# Fitting a Helical Minibinder to a DUF1858 Protein

A surface that mixes hydrocarbon with charge poses a double problem: a binder must cover the nonpolar groups while leaving the polar ones in water or supplying them with partners. The site considered here, on a DUF1858 domain-containing protein from Lactobacillales, set isoleucine, valine, methionine and proline among lysines, glutamines and threonines.

Target sequence: MNTIYLEDSVYTTITEHPEVKDLLVEIGFKPLNQPQMVHTVGRITNLIKGSKIAKVPLETIVETLEMNGYIVKESRD

Starting minibinder, 76 residues: DSPLLSLLWQYLNAMLDLVQEHKETGDKATTRAKATAIFNKYLALVPAEAPKSDDEDEIRFVLRIVKLLYKTVMQV

Predicted complex (target, then binder):
């Protein structure tokens, strides 16, 4: 099952779903192209915070992930 | 719309550009000098403003990223 949790770190999301990185870069998260950014900043931020930082609407992130076959949830159970 | 998060975004992109430049030049001394200049510029712009705890959490988050990324770039 391809579930993405918005409150997981960006590092965790990309580690579990490596293909998601390119989707996020395409919609505005260009720093994720650098492994150093994923391994440092990505460990202490998530997609909700990233949405605010990069000014990418959270709705755009969710729609992009859903169009690519992911189930999107806020947090893990 | 947070001015502090906008500053963070500018800083992340400045450091991203610097890392790309370093990959092309390999010039560690120049890269480190530029990283220090970017760090000092943006650190000075993080306001010692709003003493309220809500703004304090955002300030702490931004400073944590600013410092962590600087240390990482200085290891080139």

The binder met this surface mainly with its first and third helices. Each variant was made from the template, the best design up to that point, and compared with it. All structures and effects on binding were computed rather than measured, and may be mistaken.

## The paired faces of helices 1 and 3

The first variant carried tyrosine in place of Arg64, a helix 3 residue that lay against the target's Ile44. It ranked far worse, and the model could not place it reliably on the target. A rigid ring may have been a poor replacement for arginine, whose flexible stem can cover a nonpolar neighbor while its charge stays in water.

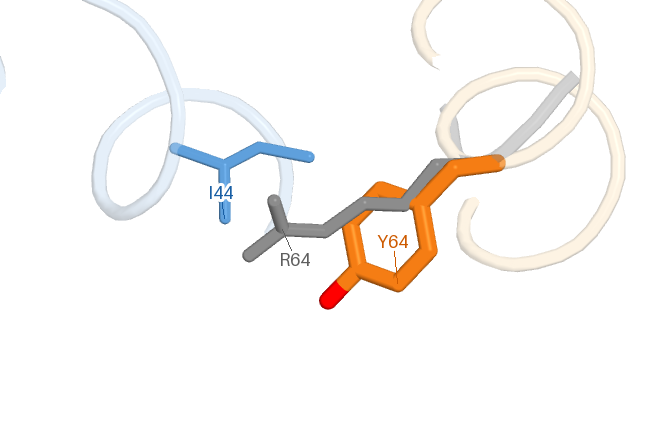
Tyrosine (orange) in place of binder Arg64 (gray), laid onto the template's pose beside target Ile44 (blue). The close-ups each come from a single predicted structure, whose polar contacts are dashed; only those that persist from model to model count as bonds in the text.

Phenylalanine in place of Leu16 was combined with threonine in place of Phe61. On helix 1, Leu16 had touched target Lys30, Pro31 and Gln34; on helix 3, Phe61 had rested on target Lys49 and Ile53. By the model, this variant was much less likely to bind, and no dependable complex emerged. Crowding at position 16 or lost nonpolar surface at 61 could each have been responsible.

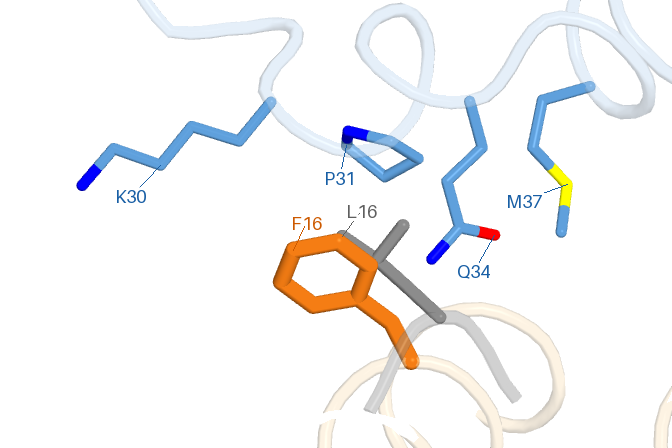
Phenylalanine in place of binder Leu16, with target Lys30, Pro31, Gln34 and Met37.

Another pair put glutamate in place of Asp1 and histidine in place of Gln20. The terminal aspartate had formed a salt bridge with target Lys55, and the helix 1 glutamine a hydrogen bond with target Gln34. The variant underperformed in silico. Glu1 kept the salt bridge and also leaned on the lysine, whereas His20 made no lasting contact. The missing hydrogen bond was the likelier cause, although the substitutions were not separated.

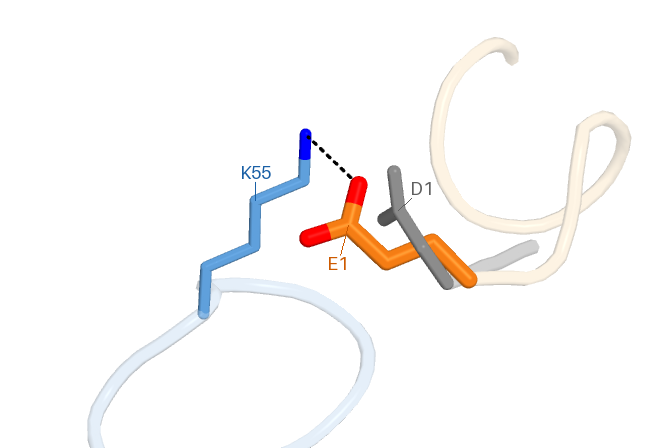
Glutamate in place of binder Asp1, with target Lys55.

Tyrosine in place of Gln20 and leucine in place of Arg64 altered the partners of target Gln34 and Ile44, respectively. Binding was predicted to be much weaker. With no trustworthy bound structure, the contacts could not show which substitution mattered.

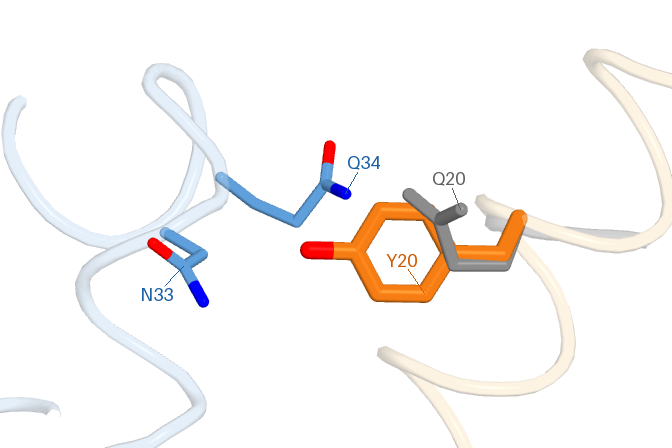
Tyrosine in place of binder Gln20, laid onto the template's pose near target Asn33 and Gln34.

Asparagine in place of Phe61 changed only the residue lying on target Lys49 and Ile53. This variant ranked far worse and had no well-defined binding mode. A small polar amide probably could not cover the isoleucine and the lysine's hydrocarbon stem as the ring had. The starting design remained the template.

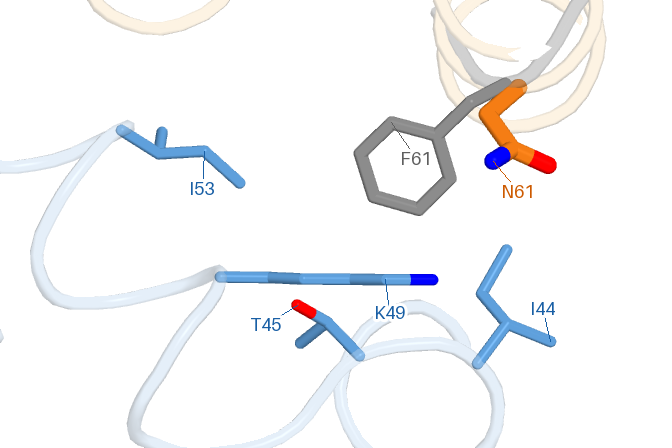
Asparagine in place of binder Phe61, laid onto the template's pose with target Ile44, Thr45, Lys49 and Ile53.

Leucine in place of Val19 lengthened a helix 1 side chain that had only grazed target Gln34 and Gln36. The variant was predicted to bind more tightly and became the template. Leu19 settled against both glutamines, whose methylene groups offer packing surface beneath their polar tips. The added reach apparently outweighed the loss of a hydrogen bond from binder Lys23 to target Gln34.

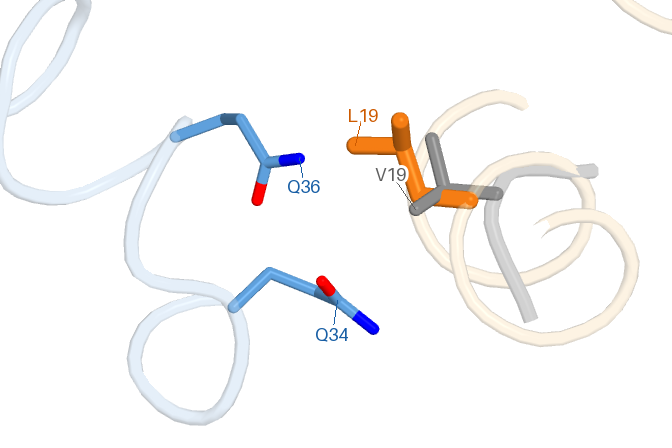
Leucine in place of binder Val19, with target Gln34 and Gln36.

## Helix 3 and the amino terminus

Lysine in place of Arg64 came with glutamate in place of Ile65. Both original residues had touched target Ile44, and Ile65 also met target Val41. The pair underperformed by a wide margin in silico, leaving the binder's position uncertain. Lysine preserved the positive charge, so the cost of burying a carboxylate against hydrocarbon was the more plausible explanation, though it was not tested alone.

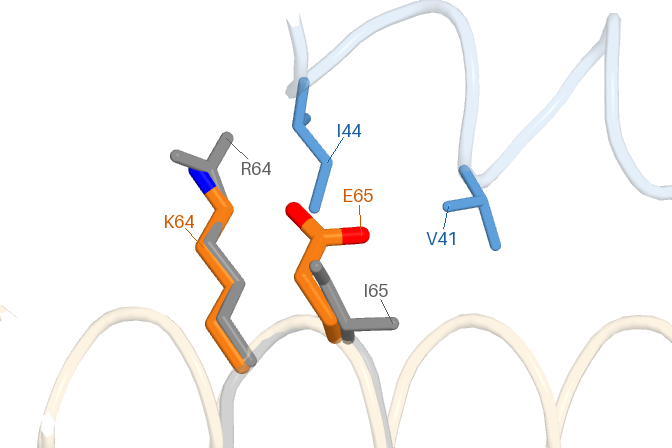
Glutamate in place of binder Ile65 and lysine in place of Arg64, laid onto the template's pose with target Val41 and Ile44.

Glutamine in place of Asp1 removed the charge from a side chain that, in this template, scarcely reached target Lys55. The ranking was essentially unchanged, and the aspartate was kept. Gln1 lay against Lys55 and hydrogen-bonded to the backbone of target Lys52 and Ile53, while binder Ser6 lost its hydrogen bond to Lys55. Gain and loss may have cancelled.

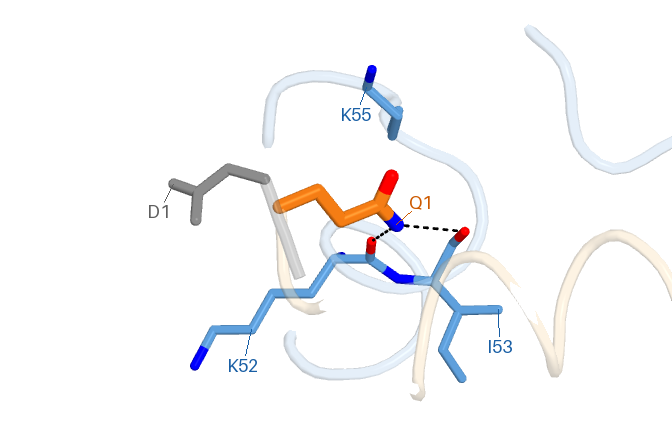
Glutamine in place of binder Asp1, with target Lys52, Ile53 and Lys55.

Next came glutamine in place of Phe61, whose ring now contacted target Thr45, Lys49 and Ile53. The model judged this variant far less likely to bind and gave it no reliable placement. Like the shorter asparagine, glutamine did not stand in for the ring, which suggested a need for broad nonpolar surface here.

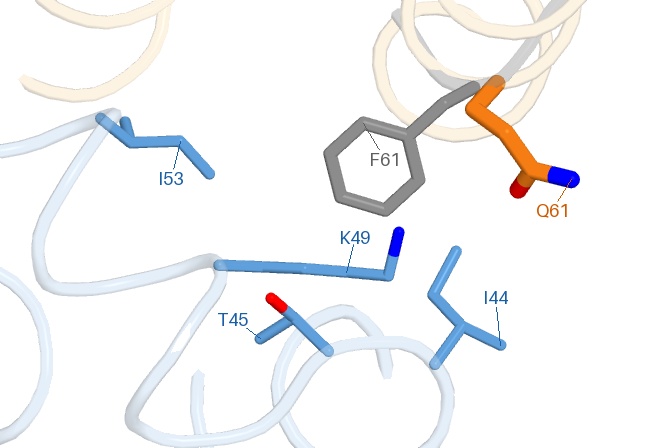
Glutamine in place of binder Phe61, laid onto the template's pose with target Ile44, Thr45, Lys49 and Ile53.

## Helix 1 around the target's Gln34

Alanine in place of Leu16 shortened the side chain facing target Lys30, Pro31 and Gln34. The variant outperformed the template in silico and replaced it. Ala16 touched only Pro31, but binder Gln20 and Lys23 both regained hydrogen bonds to Gln34. The smaller residue may have let these polar neighbors approach more favorably, an example of how trimming one side chain can benefit others.

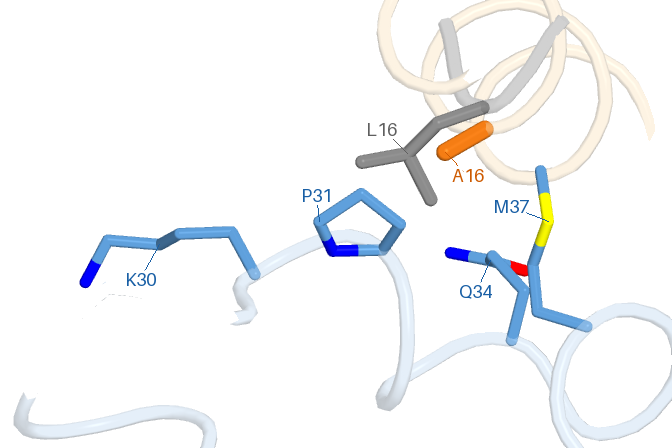
Alanine in place of binder Leu16, with target Lys30, Pro31, Gln34 and Met37.

Alanine in place of Leu19 made the same truncation one turn along the helix, where leucine lay on target Gln34 and Gln36. This variant was predicted to bind more weakly. Ala19 reached only Gln34, and binder Thr72 also lost contact with Gln36. Since valine too had ranked below leucine, position 19 seemed to need enough length to span both glutamines.

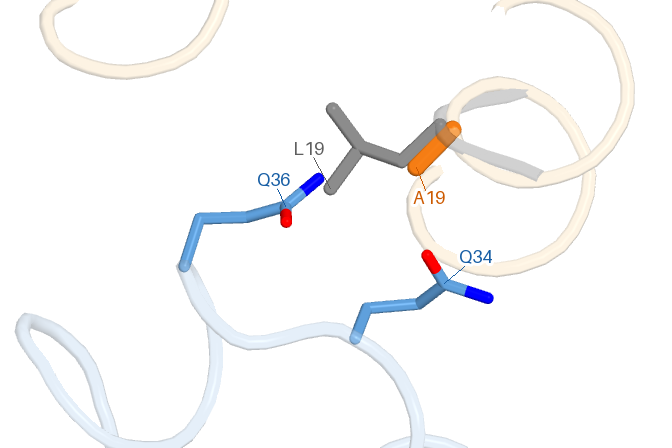
Alanine in place of binder Leu19, with target Gln34 and Gln36.

Tryptophan in place of Met15 was paired with tyrosine in place of Lys23. The methionine had just brushed target Met37, and the lysine had hydrogen-bonded to target Gln34. The variant ranked far worse. Trp15 pressed against Met37, but Tyr23 found no stable partner, and the distant binder Leu5 came away from target Ile53. The bulky rings may have shifted helix 1, although neither could be blamed individually.

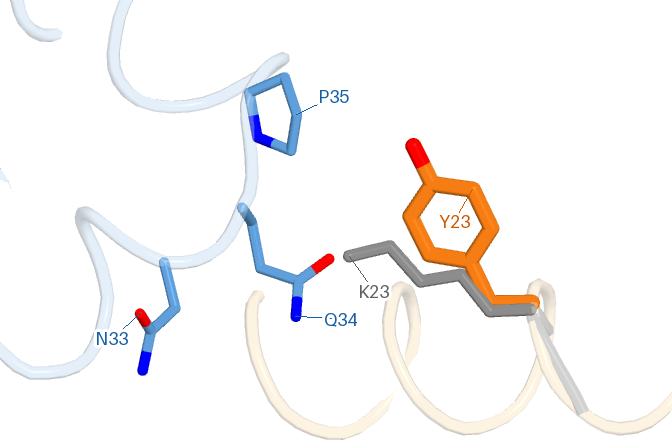
Tyrosine in place of binder Lys23, with target Asn33, Gln34 and Pro35.

Glutamate in place of Gln20 put a charge on another hydrogen-bond partner of target Gln34. By the model, binding was about as likely as before, and the template stood. Glu20 maintained the bond, presumably because it had the same reach as glutamine and could likewise accept a hydrogen bond from the target's amide.

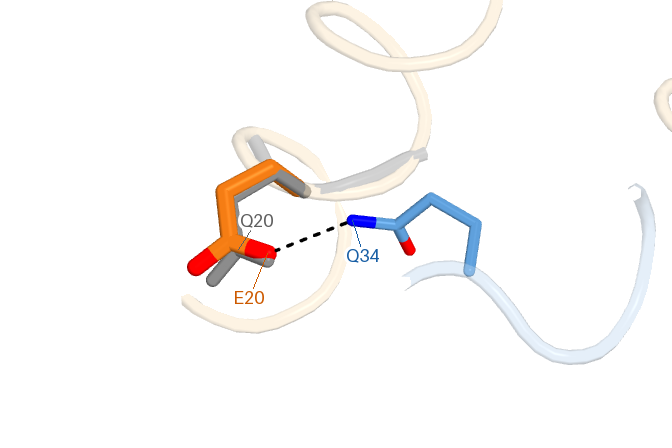
Glutamate in place of binder Gln20, with target Gln34.

## Helix 3 along the target's Met37 to Ile44

Asparagine in place of Leu69 introduced a polar group of similar size where leucine had met target Met37. Predicted binding was much weaker. Asn69 still touched Met37, and binder Asn13 gained contact with target Pro31, so the contacts alone did not explain the result. The amide may have given up water without finding hydrogen bonds in return.

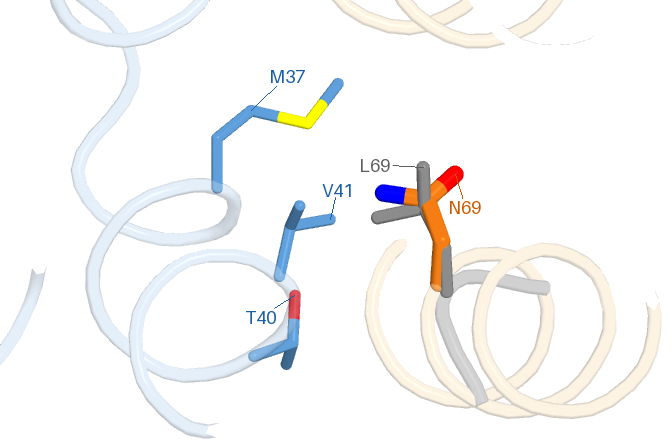
Asparagine in place of binder Leu69, with target Met37, Thr40 and Val41.

Glutamate in place of Pro47 accompanied glutamate in place of Leu68. Pro47, in helix 2, had no persistent contact with the target, while Leu68 rested on target Thr40. The variant ranked better, and both substitutions entered the template. Glu47 stayed out of contact, and Glu68 lay against target Ile44. Binder Phe61 now reached Ile44 too, and binder Thr72 hydrogen-bonded to Thr40. Removing a proline may have steadied helix 2, or Glu68 may have let helix 3 seat better; the pair did not distinguish these effects.

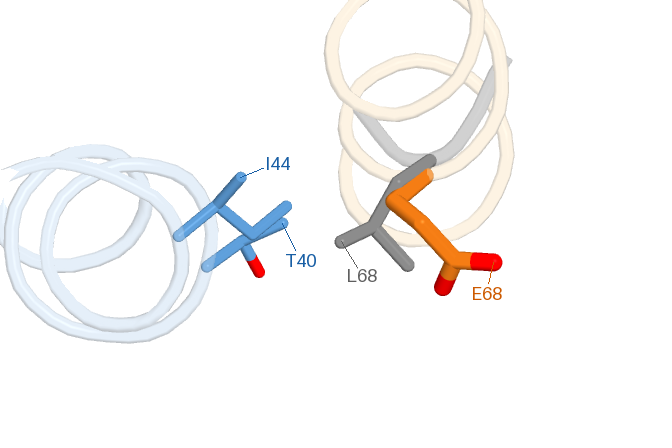
Glutamate in place of binder Leu68, with target Thr40 and Ile44.

## The surfaces around the target's Pro31 and Val41

Serine in place of Ala16 added a hydroxyl to the residue touching target Pro31. It performed on a par with the template in silico and was not adopted. Ser16 kept the proline contact, suggesting that a small side chain here could be polar.

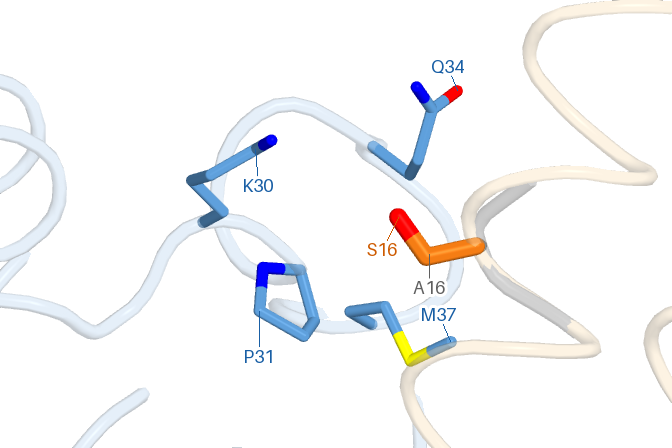
Serine in place of binder Ala16, with target Lys30, Pro31, Gln34 and Met37.

Valine in place of Trp9 changed a helix 1 residue that had spanned target Pro31, Ile53 and Ala54. The model found the variant less likely to bind. Val9 retained only Ile53; in addition, binder Ser6 lost its hydrogen bond to target Lys55, and binder Leu12 parted from target Val41. Valine was hydrophobic but probably too small to bridge the surface covered by the indole ring.

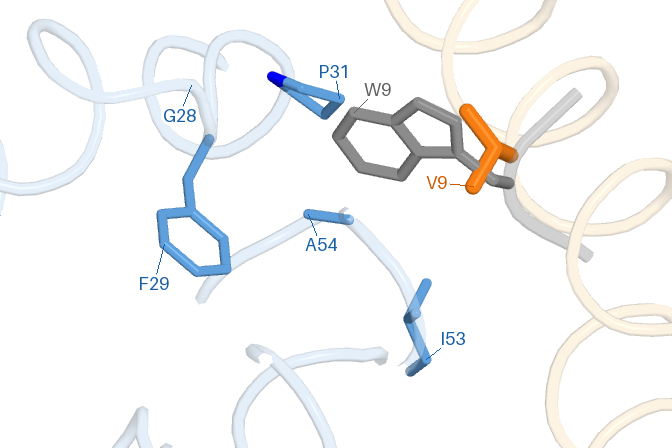
Valine in place of binder Trp9, with target Gly28, Phe29, Pro31, Ile53 and Ala54.

Threonine in place of Ala16 set a branched side chain where alanine had met target Pro31. The variant ranked about level with the template, so alanine stayed. Thr16 touched target Gln34 as well as Pro31. The position apparently had room for this modest enlargement but gained little from it.

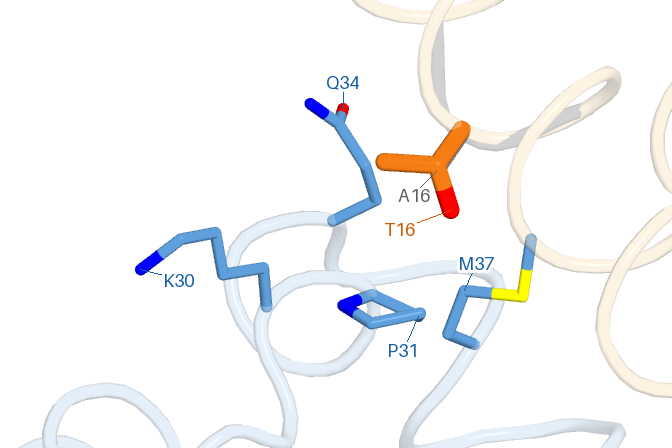
Threonine in place of binder Ala16, with target Lys30, Pro31, Gln34 and Met37.

Leucine in place of Ile65 moved the branch point of the side chain lying on target Val41 and Ile44. Predicted binding hardly changed, and isoleucine was retained. Leu65 met the same residues, implying that nonpolar bulk mattered more here than exact shape.

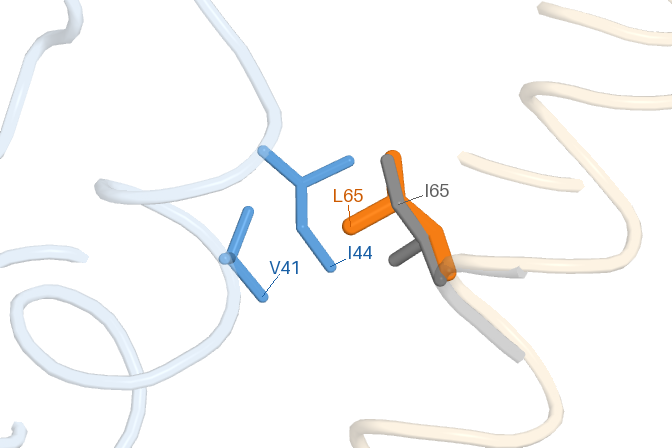
Leucine in place of binder Ile65, with target Val41 and Ile44.

## The interface as a whole

The best design carried alanine in place of Leu16, leucine in place of Val19, and glutamate in place of both Pro47 and Leu68. It ranked far better than the starting design, and its interface was predicted with confidence.

Final sequence: DSPLLSLLWQYLNAMADLLQEHKETGDKATTRAKATAIFNKYLALVEAEAPKSDDEDEIRFVLRIVKELYKTVMQV

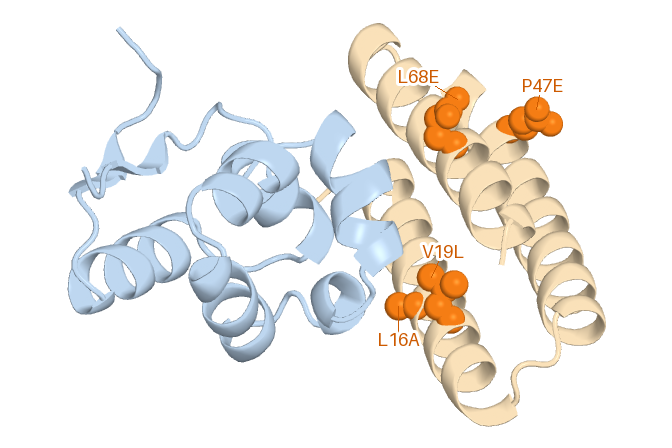
The final complex, with the target pale blue, the binder pale orange and the side chains that differ from the start as orange spheres.

For this target, the predictions favored a nonpolar center. Binder Trp9 spanned target Pro31, Ile53 and Ala54, while binder Phe61 covered target Ile44, Thr45, Lys49 and Ile53. Isoleucine or leucine at binder position 65 and leucine at 69 suited the strip formed by target Met37, Val41 and Ile44. Beside Ile44, the best design kept arginine at 64 and carried glutamate at 68, which was tested only together with glutamate at 47.

Around target Gln34, the predictions favored a small binder residue at 16, the reach of leucine at 19, and hydrogen-bond partners in glutamine or glutamate at 20 and, less certainly, lysine at 23. They argued against polar replacements at 61 or 69, tyrosine at 64, leucine's bulk at 16, and shortening at 9 or 19. On the weaker evidence of paired substitutions, they also discouraged a charge at 65 and aromatic rings at 15, 16, 20 or 23.